# Mutating a minibinder against a HIT domain protein

The target is a HIT domain-containing protein from Candidatus Marsarchaeota group 2, possibly just one domain of it: MKNLWAPWRMVYVESWSESPNGCFLCDAAGNPSREKLVLERNPHALAILNLYPYNPGHLLVAPVRHVDDFSLLGEEESVGLYRTLLKWIGQVKSRLKPDGLNVGVNIGVAGGAGLPQHLHIHVVPRWRGDTDFMPIVASTKVMPELLESTYQKLTQDS

The starting design is a 66-residue minibinder: QVSEEEFDNIDPAVLFFLALRHLSDGPAFFTFPEDIKLVIRSDDRRIELRQLDDGRARLRTYDNDQ

The two are predicted to dock like this:
Amino acid sequence: MKNLWAPWRMVYVESWSESPNGCFLCDAAGNPSREKLVLERNPHALAILNLYPYNPGHLLVAPVRHVDDFSLLGEEESVGLYRTLLKWIGQVKSRLKPDGLNVGVNIGVAGGAGLPQHLHIHVVPRWRGDTDFMPIVASTKVMPELLESTYQKLTQDS
Amino acid sequence: QVSEEEFDNIDPAVLFFLALRHLSDGPAFFTFPEDIKLVIRSDDRRIELRQLDDGRARLRTYDNDQ
């Protein structure tokens, strides 16, 4: 019996199936919470820590509205998205102090496997030597303590 | 091919909105160099958002051509 059971995926799958448009990002934007790892929800944009991180501090910045093409965004939405993106790039740099930062998006059918048709920008911190570290973090499961610590670093005020 | 627009007193976030309309399907990578507000690169184009010395801003698009 091939069972690829992941308890933390079960929480997301059930929540995702009950959300608007069957979309994890729509659910998080509509009902933001710390348990969903929402860093910010403003009128036009959502910043959220990735539950399935490839690198520590991998976060997503997305429009609140479910669109699959940037050309569908209005000016206010695009301005809000850009400002939210810059804010959280800054928070990652100042709070996590990575050696580098990868920022990018996949547009169209080749978008992220878990979030089809809802555009999102990836912000991925990089550390020197993280390729030796990546198979341990990326391949099997997310450690709750790592996510909690990262969330606190990104959101801690004082 | 190169196309170019210059703007007076424009918010860089509005330039971002304008730049998004030039993206095609596929991956796009964002970089933030010291002398350029934002560079967006995709398979078929590169888009530069610059702040000029005189307070103007420039959106420059380089299309991939043969």
């Amino acid at each position: 019996m091939k069972n690829l059971w992941a308890p933390w995926r079960m929480v997301y799958v059930e929540s995702w199936s009950e959300s608007p448009n069957g979309c994890f990002l729509c659910d998080a934007a509509g009902n933001p919470s710390r348990e969903k790892l929402v860093l910010e929800r403003n009128p036009h944009a959502l910043a959220i820590l990735n539950l399935y991180p490839y690198n520590p501090g991998h976060l997503l910045v997305a429009p609140v509205r479910h669109v699959d093409d940037f050309s569908l965004l209005g000016e206010e939405e695009s301005v809000g998205l850009y400002r939210t993106l810059l804010k959280w790039i800054g928070q990652v740099k100042s709070r996590l102090k990575p050696d580098g930062l990868n920022v990018g998006v996949n547009i169209g059918v080749a978008g992220g496997a878990g979030l089809p048709q809802h555009l999102h920008i990836h912000v991925v911190p990089r550390w020197r030597g993280d390729t030796d570290f990546m198979p341990i973090v990326a391949s099997t499961k997310v450690m709750p303590e790592l996510l909690e610590s990262t969330y606190q670093k990104l959101t801690q005020d004082s | 091919q190169v196309s170019e627009e210059e703007f007076d007193n424009i918010d860089p976030a509005v330039l971002f909105f304008l730049a998004l309309r030039h993206l095609s399907d596929g991956p796009a990578f964002f970089t933030f160099p010291e002398d350029i507000k934002l560079v967006i690169r995709s398979d078929d184009r590169r888009i530069e958002l610059r702040q000029l010395d005189d307070g103007r801003a420039r959106l420059r698009t380089y299309d991939n051509d043969q």

The site combines a helical surface of the target, including F70, E75, S78, V79, Y82, R83, L85, L86 and I89, with a strand carrying V103 and V105, followed by I107. The binder's first helix lies against the helical surface, and its second strand runs alongside the target's strand. Binder G26, A28 and F30 form backbone hydrogen bonds with target I107, V105 and V103, respectively, while binder D11 makes a salt bridge to target R83.

All structures here are predictions, and each mutation's effect is inferred from a computed assessment of the interface, not from measurement. Mutations are always in the binder, and each mutant is compared with the parent sequence, the best design up to that point.

## F16Y and L23Y

What happens when tyrosine replaces both F16 in the first helix and L23 in a loop? The pair is strongly disfavored by the calculation. In the parent sequence, F16 rests against target Y82 and L23 against target I107. The mutant cannot be placed reliably on the target. Added bulk or a poorly accommodated hydroxyl could be responsible, at either position.

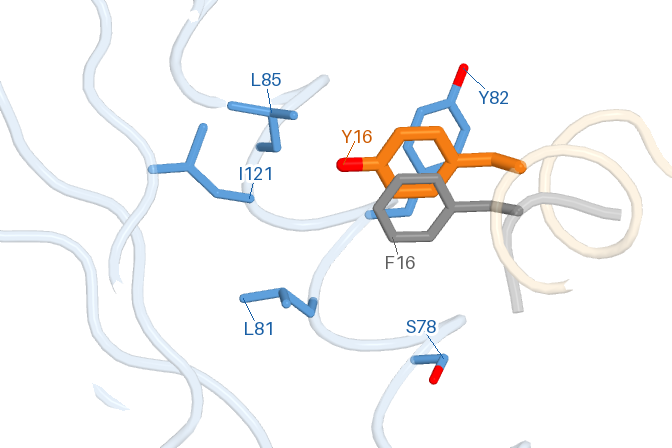
F16Y near target S78, L81, Y82, L85 and I121, with the old side chain gray, the new one orange and target residues blue. Each close-up shows one of several predicted models, with close polar atoms joined by dashes; the text follows the consensus of the predictions, so the two can differ.

## V14H and D25P

How do histidine at helix position 14 and proline at loop position 25 fare? Together they are computed to be favorable, and the mutant becomes the parent sequence. V14 simply lies against target E75, whereas H14 also hydrogen-bonds to it and reaches target V79. Position 25 only grazes the target before and after. Giving the glutamate a polar partner plausibly helps, though proline may also contribute by stiffening the loop.

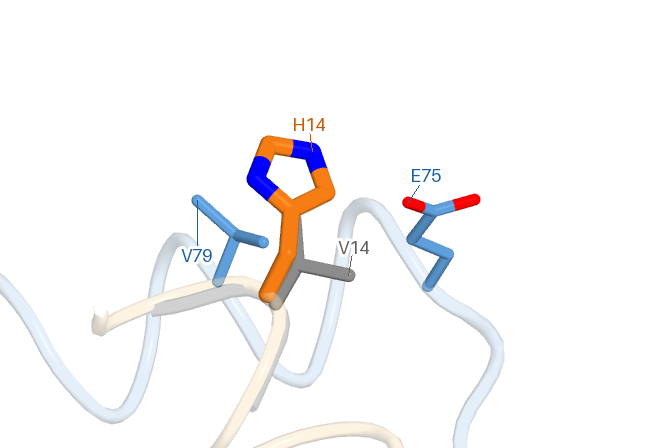
V14H with target E75 and V79.

## A13V

What does A13V do in the first helix? The calculation strongly disfavors it. Valine meets target V79 and Y82 just as alanine does, but the salt bridge from binder D11 to target R83 disappears. A side chain branched next to the backbone may sit awkwardly here and shift the helix.

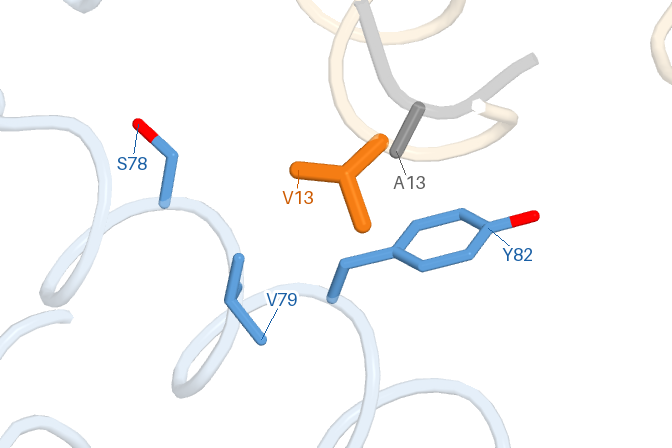
A13V with target S78, V79 and Y82, the old binder superimposed on the new pose.

## P27R and F30W

What is the effect of P27R and F30W, both in the second strand? They are computed to be very unfavorable. Residue 27 only brushes target V105 and N106 in either form. W30 keeps the phenylalanine's backbone bond and its contacts with target L85, V103 and V105, and adds target I121. These contacts do not explain the result, and neither mutation can be singled out.

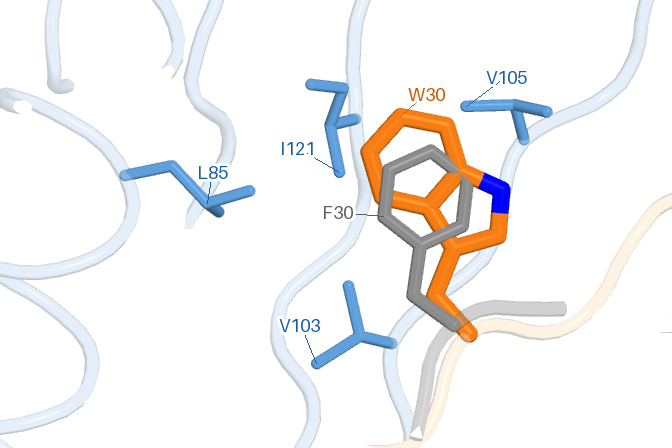
F30W with target L85, V103, V105 and I121.

## A13E and F32M

How does glutamate at position 13 fare with methionine at loop position 32? This mutant is heavily disfavored by the calculation. E13 stays against target V79 and Y82 and forms a salt bridge to target R83, but binder D11 loses its own, so one ion pair merely replaces another. Meanwhile, F32 touches target L86, I89 and V103, and M32 retains only I89. A flexible chain may cover this hydrophobic patch less well than a ring, though either mutation could be costly.

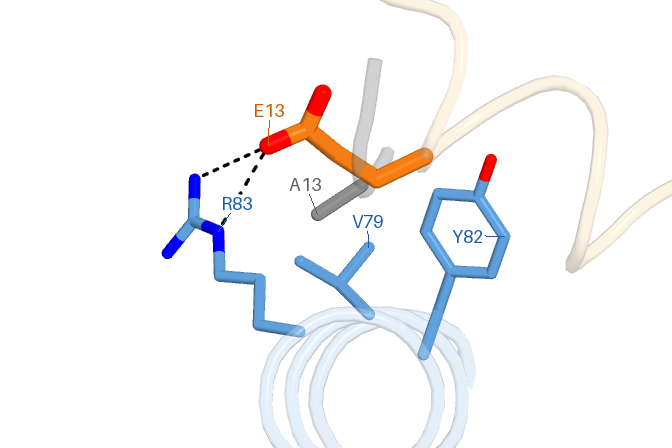
A13E with target V79, Y82 and R83.

## A13I

What follows from A13I alone? It is computed to be strongly unfavorable. Isoleucine gains nothing beyond alanine's contacts with target V79 and Y82. Binder D11 loses target R83, and binder F30 loses target L85. Isoleucine branches where valine does, so the same poor fit may be disturbing distant parts of the interface.

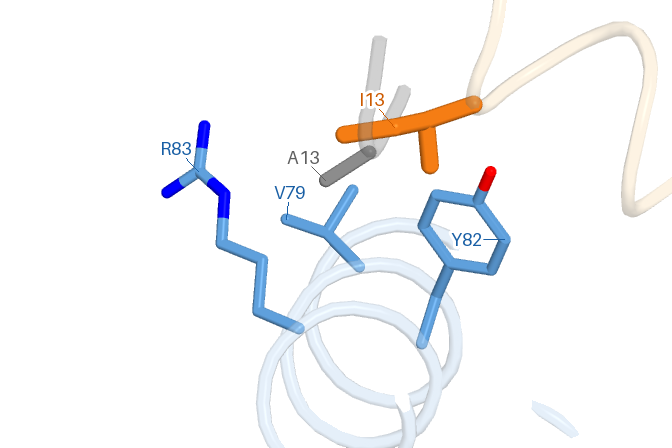
A13I with target V79, Y82 and R83.

## S24Y and F32L

How do the loop mutations S24Y and F32L fare? The calculation disfavors them by a wide margin. In the parent sequence, S24 skims target I107, while F32 covers target L86, I89 and V103. The mutant yields no trustworthy arrangement to inspect. Both replacements of F32 accompany large setbacks, suggesting that its ring matters, but neither is tested alone.

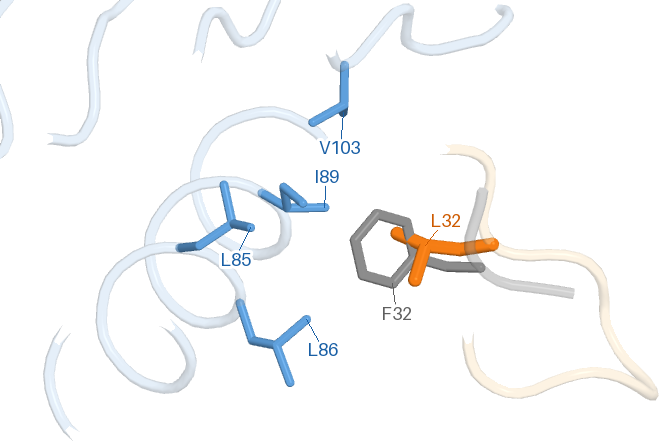
F32L with target L85, L86, I89 and V103.

## A13L

What about leucine at position 13? A13L is disfavored by the calculation, though less severely than valine or isoleucine. L13 touches target R83 as well as V79 and Y82, and binder L38 reaches target Y82, but the D11 salt bridge is again lost. Leucine branches farther from the backbone and suits helices better, which may soften the cost of its bulk.

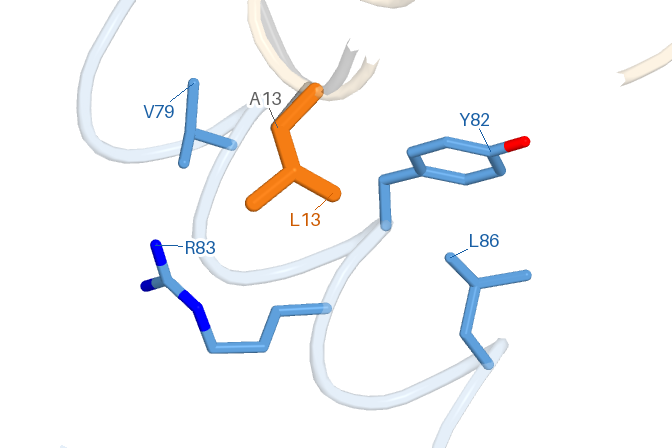
A13L with target V79, Y82, R83 and L86.

## F16L and F17R

What happens with F16L and F17R, neighbors in the first helix? The combination is computed to be highly unfavorable. F16 lies against target S78 and Y82, whereas L16 holds no lasting contact. R17 trades the ring's contacts with target G74, E75 and S78 for a hydrogen bond to the backbone of target L73. That bond, and a contact gained between binder F30 and target I121, apparently cannot replace the lost aromatic surface.

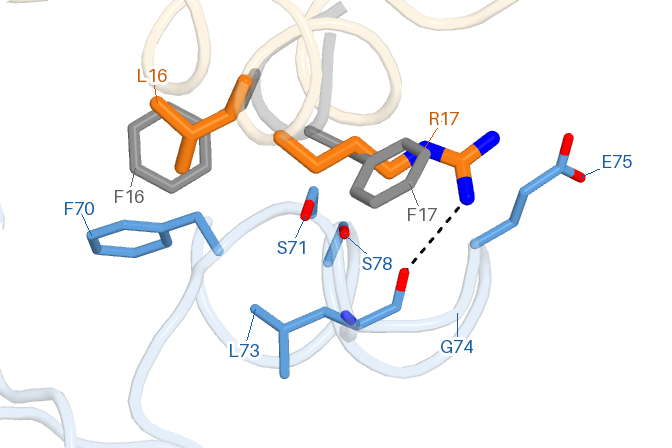
F17R and F16L with target F70, S71, L73, G74, E75 and S78, the old binder superimposed on the new pose.

## A28V

What does A28V do in the second strand? It is favored by the calculation and joins the parent sequence. V28 keeps the backbone hydrogen bond to target V105 and adds side-chain contacts with target V105 and I107. Binder F29 also reaches target L4 and A6, and binder F30 reaches target I121. Valine's branching suits a strand, and here it probably fills hydrophobic space that alanine leaves open.

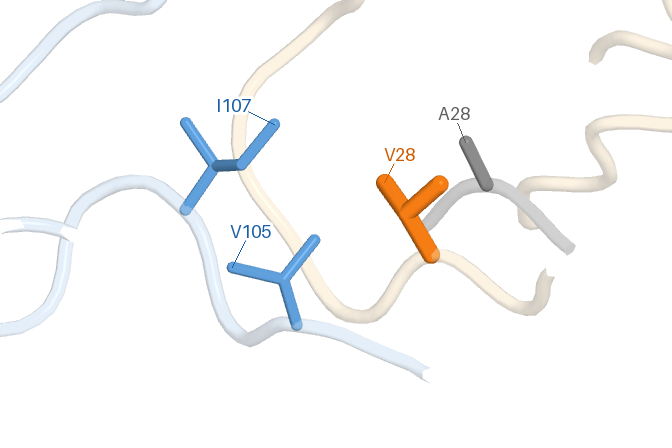
A28V with target V105 and I107.

## F17L

How does leucine serve at helix position 17? F17L is computed to be strongly unfavorable. Of target G74, E75 and S78, leucine retains only S78. Binder F16 also loses target S78, and binder F30 loses target L85. Hydrophobicity alone seems insufficient: glycine leaves the target's backbone exposed, and a broad, flat ring may cover it better.

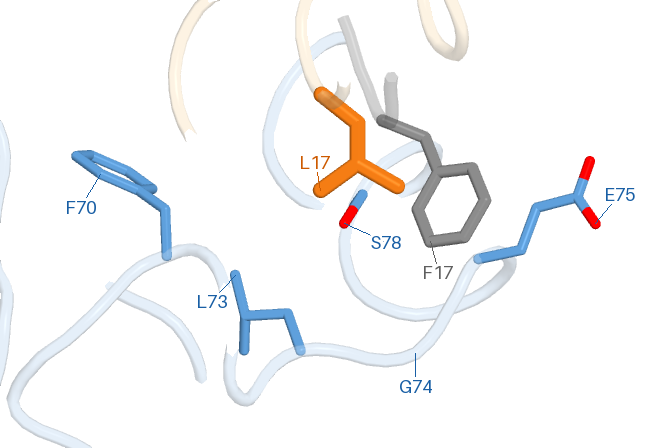
F17L with target F70, L73, G74, E75 and S78.

## F17Y and P25I

What comes of tyrosine at 17 with isoleucine at loop position 25? The pair is computed to be about neutral, so the parent sequence stays. Y17 preserves the contacts with target G74, E75 and S78, as expected of a similar ring. Where P25 grazes target I107, I25 settles against target G108, and binder F29 loses target L4, with no evident net effect.

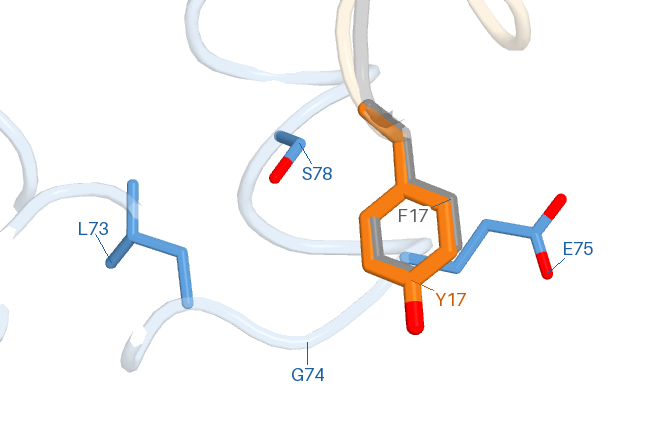
F17Y with target L73, G74, E75 and S78.

## F16L and R21Q

How does F16L fare alongside R21Q, in the same helix? The calculation neither favors nor disfavors this mutant, and it is not kept. Position 16 exchanges target S78 and L81 for L86 while holding Y82. R21 hydrogen-bonds to the backbone of target S71 and L73, whereas Q21 only brushes S71. Other contacts rearrange, with binder F17 and L20 reaching target Y82, which may compensate. Since leucine is tolerated at 16 here, F17R looks the likelier cause of the earlier setback, although the parent sequence differs.

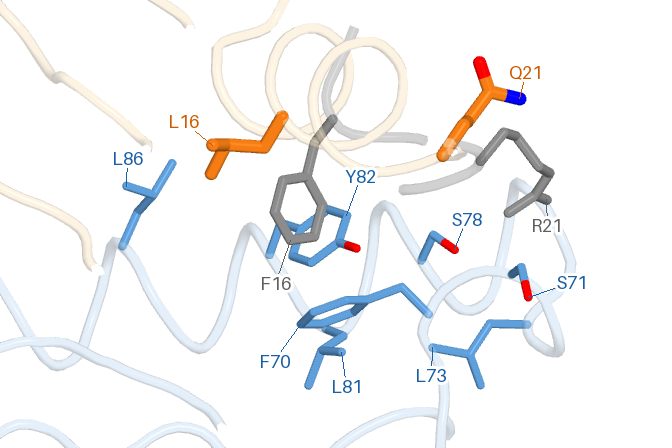
F16L and R21Q with target F70, S71, L73, S78, L81, Y82 and L86.

## F17Y

What does F17Y do by itself? It is computed to make little difference and is not adopted. The ring still covers target G74, E75 and S78, and the hydroxyl finds no hydrogen-bond partner on the target. Binder F29 again loses target L4, apparently at little cost.

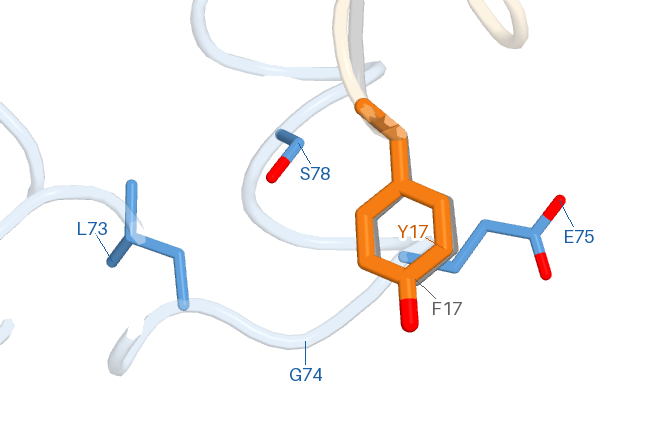
F17Y with target L73, G74, E75 and S78.

## R21Q

And R21Q by itself? The calculation is essentially indifferent, leaving the parent sequence unchanged. Glutamine gives up arginine's hydrogen bonds and only skims target F70, S71 and L73. Binder F29 loses target L4, and binder F30 loses target V105. Arginine's bonds may be worth little because water can satisfy the same backbone groups.

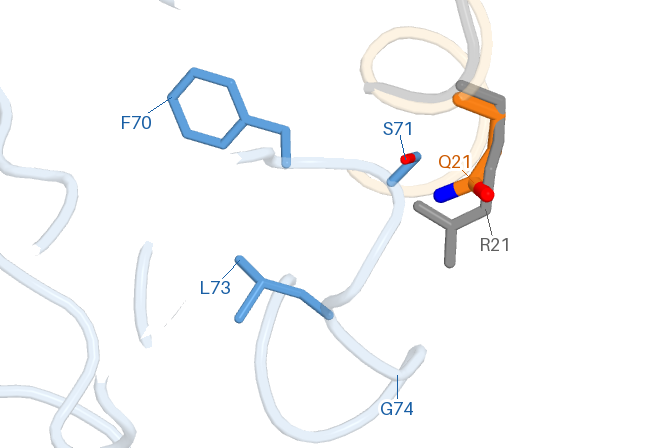
R21Q with target F70, S71, L73 and G74.

## F17T and R21Y

What results from combining F17T with R21Y? This mutant is computed to be very unfavorable. T17 hydrogen-bonds to target S78 but gives up the ring's broad contact. Y21 touches target S71 without arginine's hydrogen bonds. As those bonds appear dispensable and F17L alone is costly, the missing ring is the likelier cause, though Y21 may contribute.

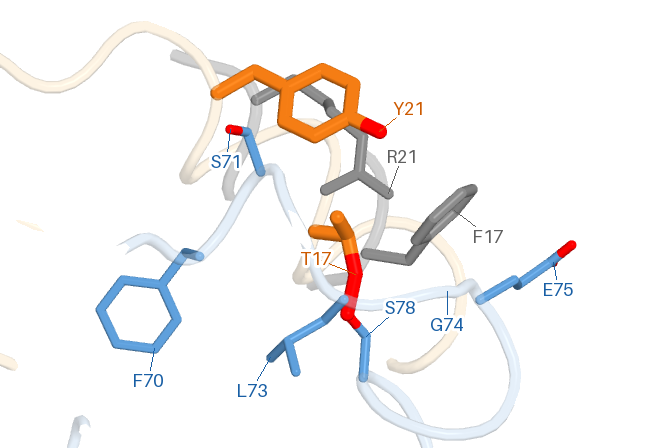
F17T and R21Y with target F70, S71, L73, G74, E75 and S78.

## A13P and S24R

How do proline at helix position 13 and arginine at loop position 24 fare? They are favored by the calculation, and both enter the parent sequence. P13 adds target R83 to alanine's contacts with V79 and Y82, and the D11 salt bridge survives. R24, like serine, only grazes target I107. Binder P12 gains target Y82 and binder L23 gains target F70, while binder F29 leaves target L4, A6 and W8. Proline is compact and often suits a helix's first turn, which may distinguish it from the other replacements at 13, but the credit cannot be separated from S24R.

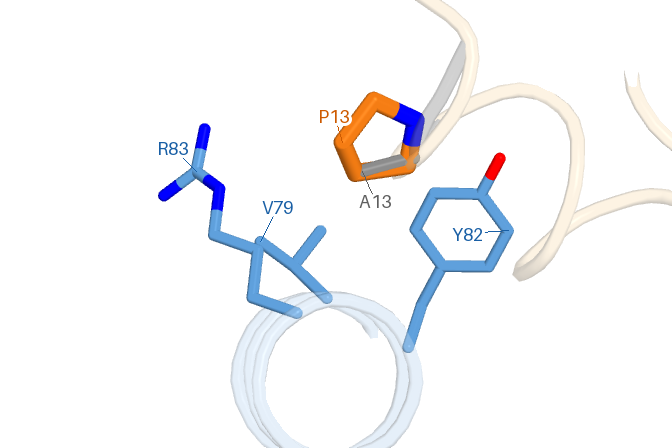
A13P with target V79, Y82 and R83.

## P12M and L59M

What does methionine do at position 12 in the first helix and 59 in the fifth strand? The pair is computed to be roughly neutral and is not retained. M12 touches target Y82 as proline does, and residue 59 has no persistent contact in either form. The salt bridge from binder D11 to target R83 is lost, so its loss alone probably does not explain the setbacks at position 13.

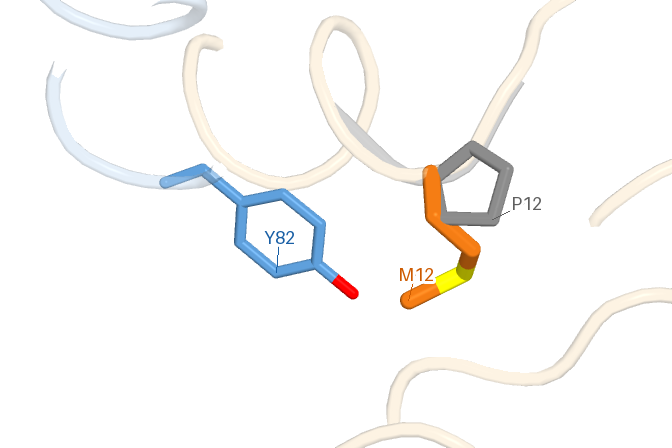
P12M with target Y82.

## The resulting design

The best design carries A13P, V14H, S24R, D25P and A28V. The calculation strongly favors it over the starting design and predicts its interface with confidence.

Its sequence is: QVSEEEFDNIDPPHLFFLALRHLRPGPVFFTFPEDIKLVIRSDDRRIELRQLDDGRARLRTYDNDQ

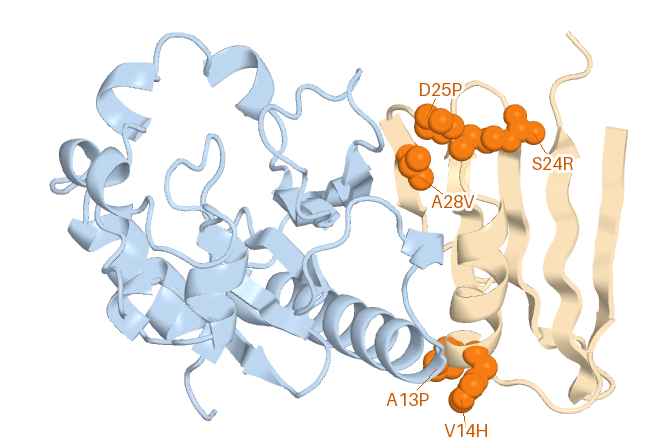
The whole final complex, with the target pale blue, the binder pale orange and side chains that differ from the start as orange spheres.

## What this target wants from a binder

Along the target's strand, the predictions favor backbone pairing through binder positions 26, 28 and 30, with valine at 28 against target V105 and I107. Phenylalanines at 30 and 32 cover the hydrophobic surface around target L85, L86, I89 and V103. They seem best retained, although their replacements are tested only in pairs.

On the helical surface, the predictions favor an aromatic ring at binder position 17, either phenylalanine or tyrosine, over target G74, E75 and S78. Position 13 appears to need something compact against target V79 and Y82, such as alanine or proline. Histidine at 14 offers target E75 a hydrogen bond, and phenylalanine or leucine at 16 can meet target Y82. The polar contacts of binder D11 and R21 appear less important.

The calculations argue against valine, isoleucine or leucine at 13, and against trading the ring at 17 for a nonaromatic side chain, even one that gains a hydrogen bond.